# Shaping a minibinder against a carrot protein

We begin with an 81-residue helical minibinder set against its target, a reverse transcriptase zinc-binding domain-containing protein from carrot, Daucus carota subsp. sativus. All the structures and outcomes here are computed, and nothing has been measured at the bench.

Target: MPKCAFFFWLAIKNRLLTKDKMRLFEMQVDPRCVLCNGGLESSHHLFSNCPFFAALRAESPVQFNADWDLCRTGAFFIGNTSRIKKRIGGLFIAVAIYHTWKERNFRIHNVGKHNSPSRVLLRVKEMVRERLFSCNSFKRMAANHPGIIPLLY

Starting binder: SEVKKLQKLYEKKDYKGAKKLLKKILKKILKKDDDDDDDDDEKEKEIYFIVMKYAQDFPEDDDLLELLKKAYKKYDKRLAQ

The predicted pose of the binder on its target:
């Protein structure tokens, strides 16, 4: 079972303990986003405005709404997107959220150590491929859509 | 309190110790339902919610994640607020 679904669910429900929420619990924390150093950390920043996450989102095979608050209502995709592309895109965003949260915590726990957005993207695409290729229904769908497999690389 | 111990471990940057303490607390929370006929301690449940939030910091730890998922299933209604 992918860890990504659990953290995706937390992000959708606004339950991730971002620094803005930590401060409400009287915790002393530097409120700056460690991924970009250009804003204050909140769920909205992490998944809408943060340049780190935006770099991952730009590599998605489908176009996502850049406004995380709209995504949380279920409005993830811009325009008409085929069913197979929605399946790939939904998995991509869930994996991207997981790896963004993982990198955020990695940087907090390992001061001065960073994985670049490009390095994290490679891990995102790898995990997406592993999940999809383990699924017989996806393999059958992809056999009928020859342009789909290149989108995963 | 357990929350205070956890905060001290974070202040020392002892994240291995923090993970151990989080697993210990989550296991205790999960076992309490198996043997429990008293479930009206609202102060104790607030501690559980805080612990569950701290556990989100370690998404790479598979053992901790499985405990956390079980705890969210048990207390999901309270955390939706």
């Amino acid at each position: 079972m992918p860890k990504c679904a659990f953290f995706f669910w937390l992000a959708i429900k606004n339950r991730l303990l971002t620094k803005d929420k930590m401060r409400l619990f009287e915790m002393q924390v530097d409120p700056r986003c460690v991924l970009c150093n250009g804003g204050l950390e909140s769920s909205h920043h992490l998944f809408s405005n943060c340049p780190f996450f935006a770099a991952l989102r730009a590599e998605s095979p489908v176009q996502f709404n850049a406004d995380w608050d709209l995504c949380r209502t279920g409005a993830f995709f811009i325009g008409n997107t085929s069913r197979i592309k929605k399946r790939i895109g939904g998995l991509f965003i869930a994996v991207a959220i997981y790896h963004t949260w993982k990198e955020r915590n990695f940087r907090i726990h390992n001061v001065g150590k960073h994985n670049s957005p490009s390095r994290v993207l490679l891990r995102v695409k790898e995990m997406v491929r592993e999940r999809l290729f383990s699924c017989n229904s996806f393999k059958r769908m992809a056999a009928n859509h020859p342009g789909i497999i290149p989108l995963l690389y | 309190s357990e929350v205070k111990k956890l905060q001290k471990l974070y202040e020392k940057k002892d994240y291995k110790g923090a993970k151990k303490l989080l697993k210990k607390i989550l296991k205790k929370i999960l076992k309490k339902d198996d043997d429990d006929d008293d479930d009206d301690d609202e102060k104790e449940k607030e501690i559980y919610f805080i612990v569950m939030k701290y556990a989100q910091d370690f998404p790479e730890d598979d053992d901790l994640l499985e405990l956390l998922k079980k705890a969210y299933k048990k207390y999901d209604k309270r955390l939706a607020q």

The binder's helix 3 lies across target Leu17, Phe25 and Met27. The following loop sets binder Pro59 among target Phe7, Trp101, Lys102 and Asn105, and helix 4 runs along target Phe6, Trp9 and Leu10. At one edge, binder Tyr15 and Phe58 meet target His109. This design is the current lead as we start.

## The loop and its flanking helices

P59I+D62P is far less likely to bind, by the model. No reliable pose emerges, so we can only infer why. Proline at 62 gives up a salt bridge to target Lys3, and isoleucine may fit poorly where binder Pro59 sat.

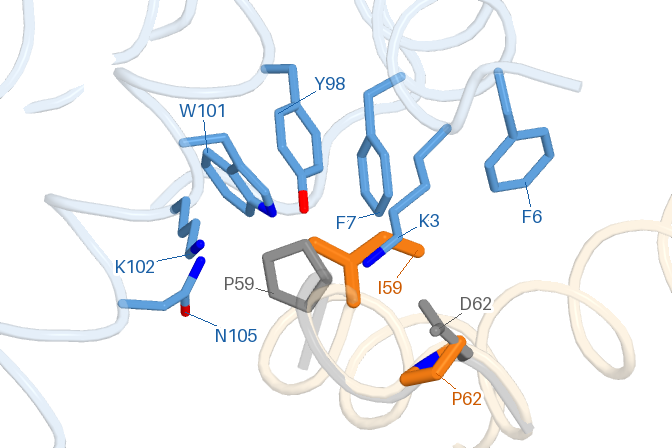
P59I+D62P laid onto the lead's pose near target Lys3, Phe7 and Trp101, with old side chains gray, new ones orange and target residues blue. The close-ups each come from a single predicted structure, whose polar contacts are dashed; the text follows the consensus of the predictions, so the two can differ.

With K53L+Y54L+E60Y+Y72W, the predicted chance of binding falls sharply. The mutant has no dependable placement. It alters both the helix 3 side chains facing target Leu17, Phe25 and Met27 and the ring against target Phe6, so we cannot single out a cause.

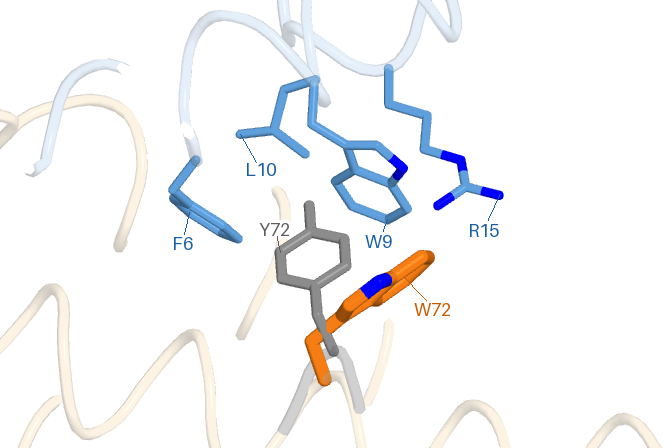
Y72W overlaid on the lead's pose beside target Phe6, Trp9 and Leu10.

The model also rates Y15A+E60R+L65N+A80V much less likely to bind. The binding position is again uncertain. Plausibly, alanine cannot reach target His109, and polar asparagine suits target Phe6 and Phe7 less well than leucine.

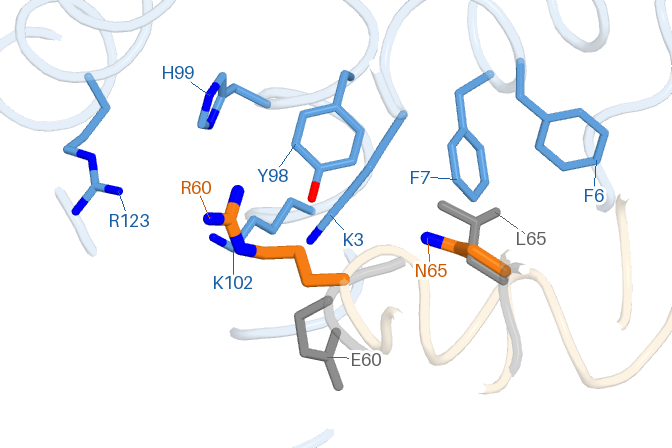
L65N and E60R superimposed on the lead's pose near target Phe6, Phe7 and Lys102.

For Q56R+P59N, binding becomes far less likely in the model, which cannot settle on a complex. Binder Gln56 hydrogen-bonds to the backbone of target Arg15 and Leu17, an arrangement that a longer, charged arginine may not reproduce.

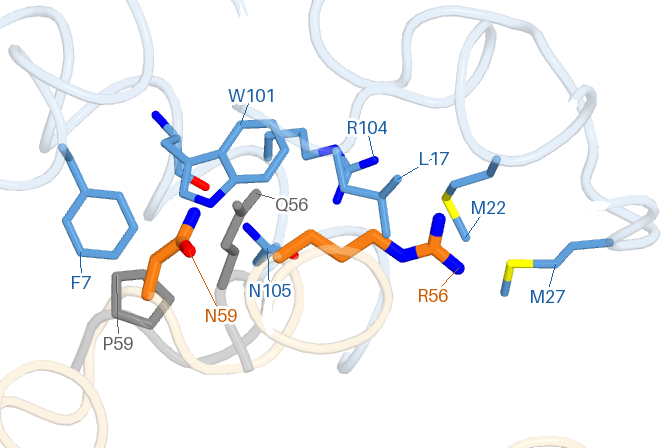
Q56R+P59N placed on the lead's pose among target Leu17, Trp101 and Asn105.

K53Y+P59Q is far more likely to bind, by the model. Binder Tyr53 keeps the lysine's contact with target Leu17, trades Phe25 for Lys19, Met22 and Met27, and hydrogen-bonds to Arg104. Binder Gln59 fills the proline's site and adds hydrogen bonds to target Asn105 and the Lys102 backbone. Broader packing and better polar pairing may both contribute, and this mutant becomes the current lead.

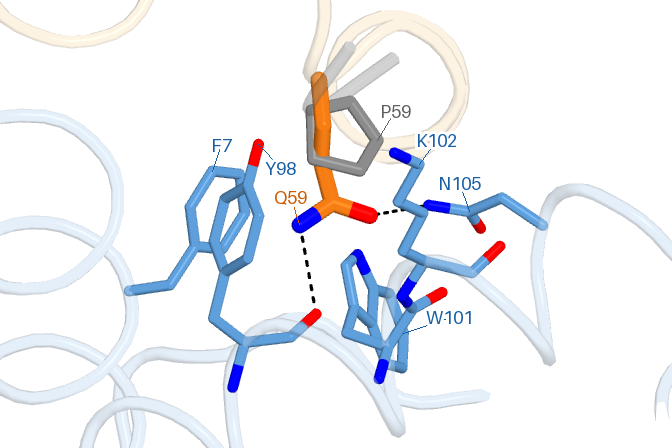
P59Q amid target Phe7, Tyr98, Trp101, Lys102 and Asn105.

## Helix 3 and the edge at target His109

Y15L+Y53W+Q59V+A80E leaves the binder much less likely to bind, the model predicts. Tryptophan covers the tyrosine's patch but loses the hydrogen bond to target Arg104. Valine, with no polar tip, drops the bonds to target Tyr98, Lys102 and Asn105.

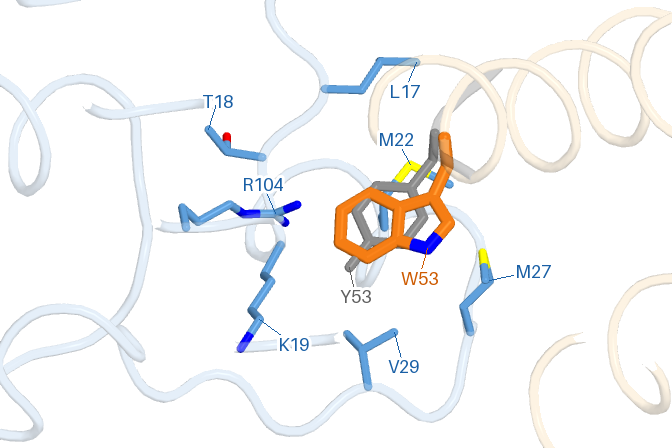
Y53W beside target Leu17, Thr18, Lys19, Met22 and Met27.

The computed likelihood of binding also drops steeply for Y53W+K69R. Arginine touches target Phe6 just as lysine does, while tryptophan loses target Lys19 and Arg104. That points toward position 53, although the replacement is not tested alone.

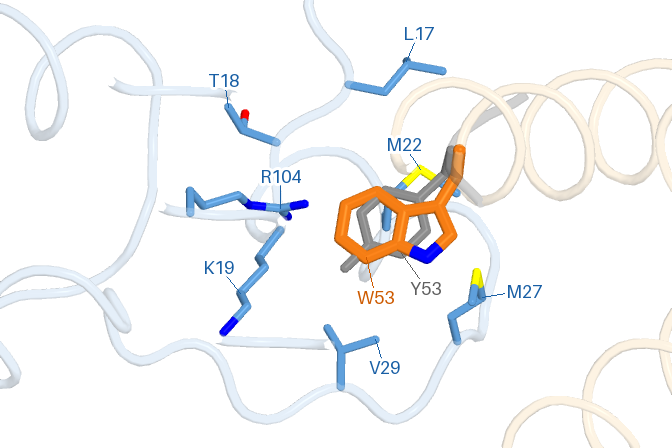
Y53W against target Leu17, Met22 and Met27, with Arg104 nearby.

Y15F+F49A+D57Q+K69Q comes out more likely to bind in the model. Binder Phe15 and Ala49 keep their predecessors' partners, target His109 and Phe25. Binder Gln57 gives up the salt bridge to target Arg104 but retains a hydrogen bond to His109. Binder Gln69 gains one to the backbone of target Met1, and binder Tyr10 now rests on target His109. We cannot divide the credit, and all four replacements pass into the current lead.

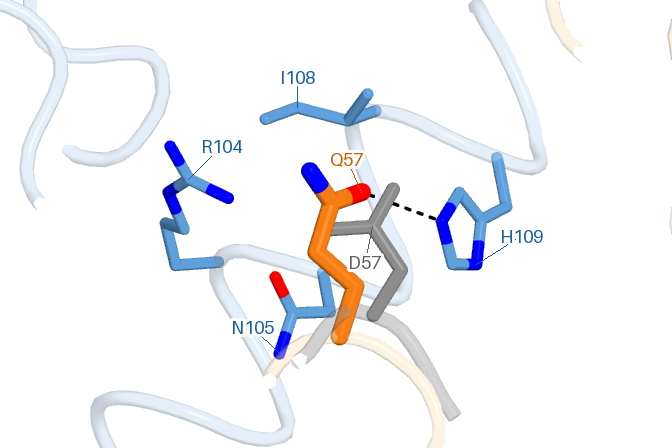
D57Q near target Arg104, Asn105 and His109.

Y10W+Q57K+Y72W+D76R makes binding far less likely, by the model, and yields no trustworthy pose. Charge repulsion is a possible reason: arginine replaces the binder aspartate paired with target Arg15, and lysine arrives near target Arg104.

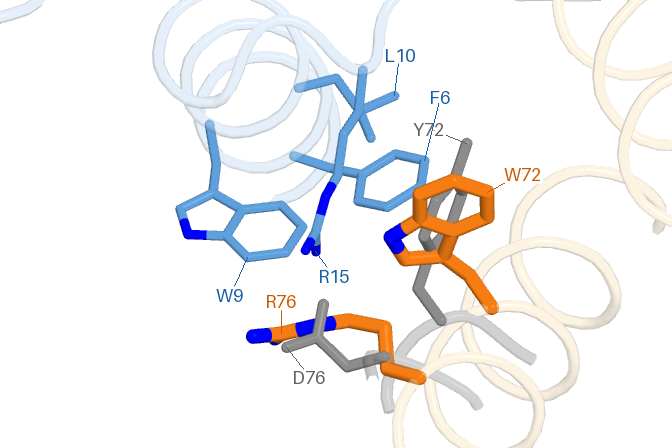
Y72W and D76R beside target Phe6, Trp9 and Arg15.

The model finds Q57I+L68I much less likely to bind. Isoleucine at 57 leans on target Ile108 and His109 but cannot make the glutamine's hydrogen bond, and binder Tyr10 loses that histidine too. At 68, the branched side chain only grazes target Phe6, where leucine sat snugly.

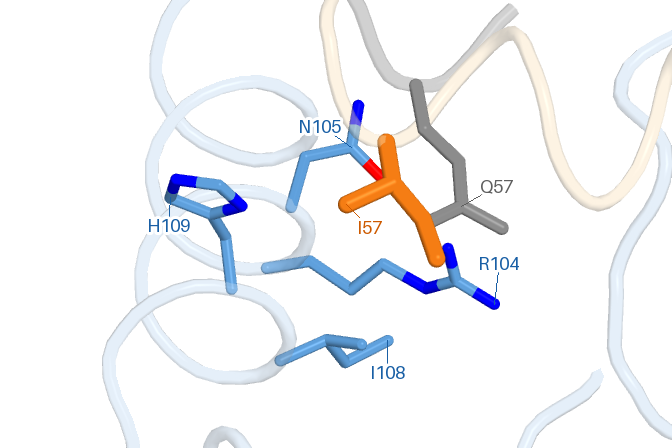
Q57I next to target Asn105, Ile108 and His109.

With F15Y+E46V+M52V+Y54I, the modelled chance of binding goes down. Each new side chain keeps its old partner, so the local contacts explain little. Elsewhere, binder Gln57 switches its hydrogen bond from target His109 to Arg104.

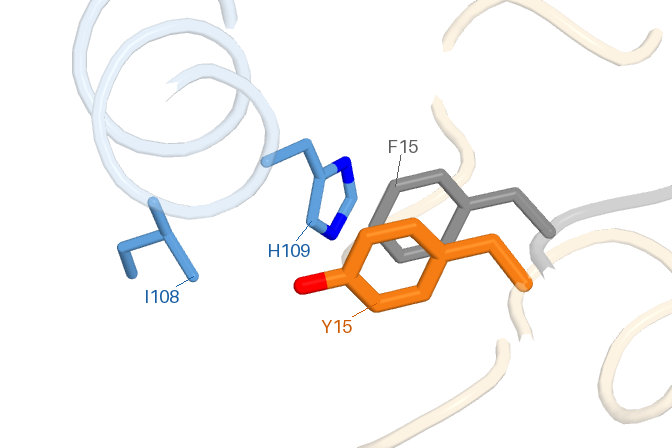
F15Y alongside target Ile108 and His109.

Y10E+A49S+Y54F+F58W is likewise predicted to be less likely to bind. Glutamate loses the tyrosine's hold on target His109, and serine scarcely reaches target Phe25. The two aromatic replacements keep their partners, so the cost may lie in those lost contacts.

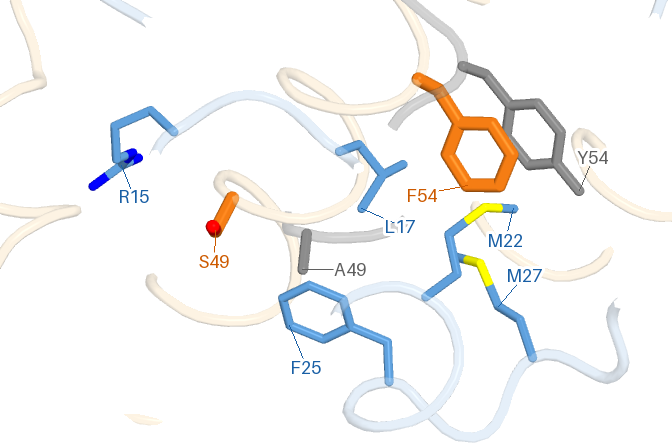
A49S and Y54F facing target Phe25 and Met27.

For Y53V+Q57H, the model sees a large fall in the likelihood of binding. Valine reaches only target Leu17, leaving Met22 and Met27 without the tyrosine ring. Histidine turns toward target Leu17, Met22 and Trp101, abandoning Asn105 and His109.

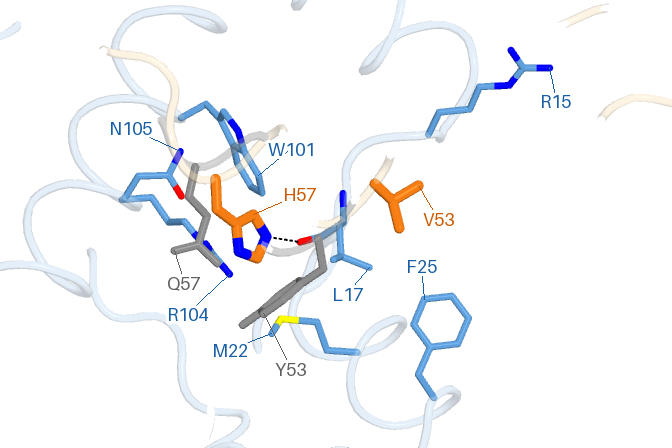
Y53V+Q57H among target Leu17, Met22, Trp101 and Asn105.

## Helix 4 and its neighbors

F15H+Q59W+D62E+L65D is far less likely to bind, by the model. Tryptophan still occupies the loop's site but lacks the glutamine's hydrogen bonds to target Tyr98, Lys102 and Asn105. Aspartate at 65 takes over the salt bridge to target Lys3 while losing Phe7, and binder His15 and Glu62 make no lasting contact.

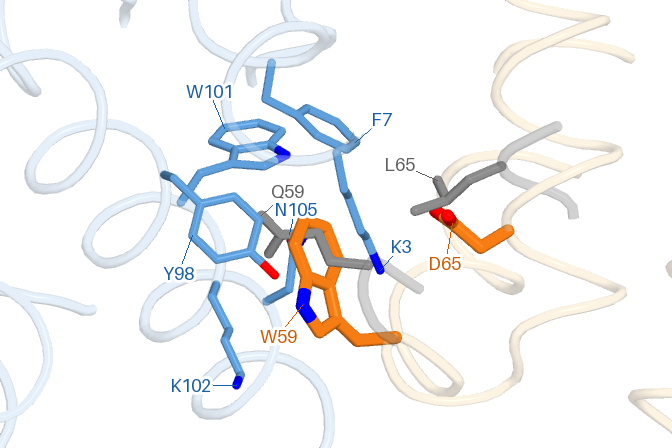
Q59W and L65D near target Lys3, Phe7, Tyr98 and Trp101.

Y10H+L65V is about as likely to bind as the current lead, by the model, so the lead stays. Valine preserves the leucine's packing on target Lys3 and Phe7. Histidine only brushes target His109, which suggests that the hydrogen bond from binder Tyr10 is dispensable.

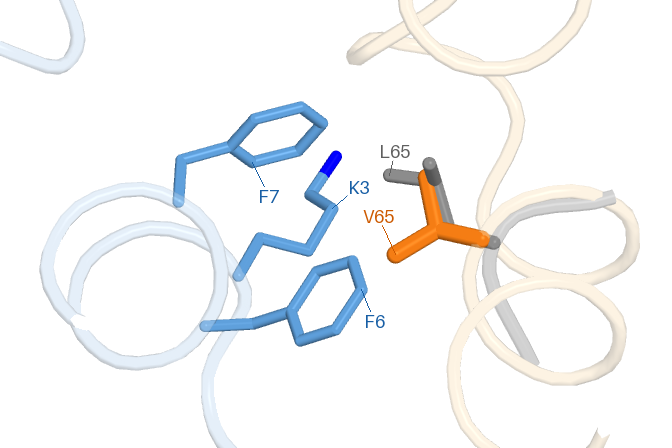
L65V beside target Lys3, Phe6 and Phe7.

K13M+Q57A+Q69M+D76G lowers the predicted chance of binding. Alanine loses the hydrogen bond to target His109, methionine at 69 the one to target Met1, and glycine the salt bridge to target Arg15. The pose also shifts, bringing binder Tyr10 onto target Met27, so the cause is hard to localize.

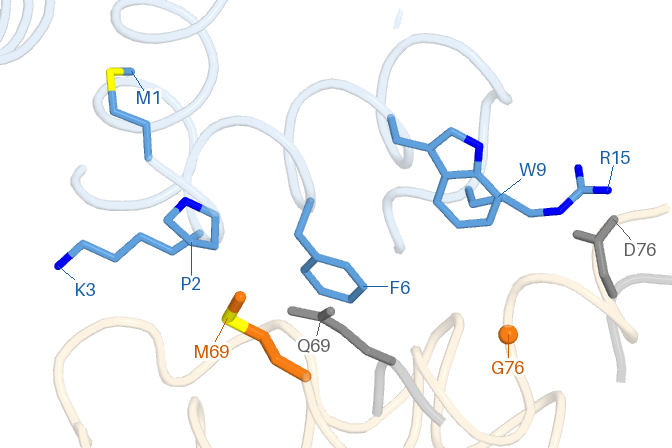
Q69M and D76G near target Met1, Phe6 and Arg15.

## What the target asks of a binder

The best design overall carries Y15F+F49A+K53Y+D57Q+P59Q+K69Q. The model places it with confidence and finds it far more likely to bind than the starting design.

Final binder: SEVKKLQKLYEKKDFKGAKKLLKKILKKILKKDDDDDDDDDEKEKEIYAIVMYYAQQFQEDDDLLELLQKAYKKYDKRLAQ

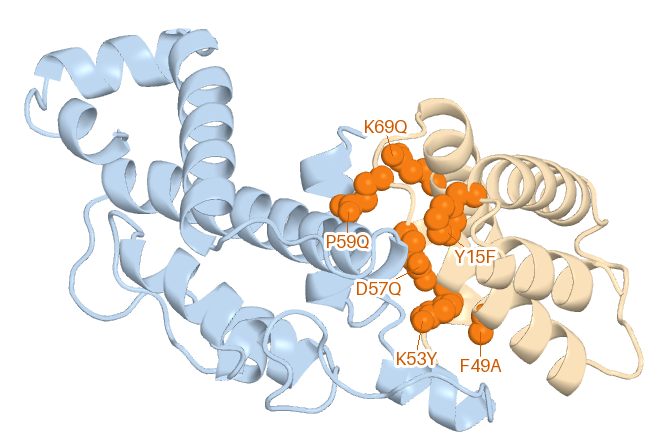
The whole final complex, with the target pale blue, the binder pale orange and side chains that differ from the start as orange spheres.

These preferences are inferences, because every mutant combines replacements. At the center, the predictions favor binder Tyr53 across target Leu17, Met22 and Met27, together with three glutamines. Binder Gln56 bonds to the backbone of target Arg15 and Leu17, binder Gln57 to target His109, and binder Gln59 to target Asn105 and the backbone of Tyr98 and Lys102.

Along helix 4, they favor an aliphatic side chain at 65, leucine or valine, against target Phe7, with binder Leu68 and Tyr72 on target Phe6. Binder Gln69 reaches target Met1, and aspartates at 62 and 76 pair with target Lys3 and Arg15. Rings at binder positions 15 and 58 flank target His109, while position 10 seems more forgiving.

The predictions argue against tryptophan or small aliphatic residues at 53, hydrophobic substitutes for the glutamines at 57 and 59, polar residues at 65, and positive charge facing target Arg15 or Arg104. This surface appears to want close nonpolar packing, with polar groups placed where they can find a partner.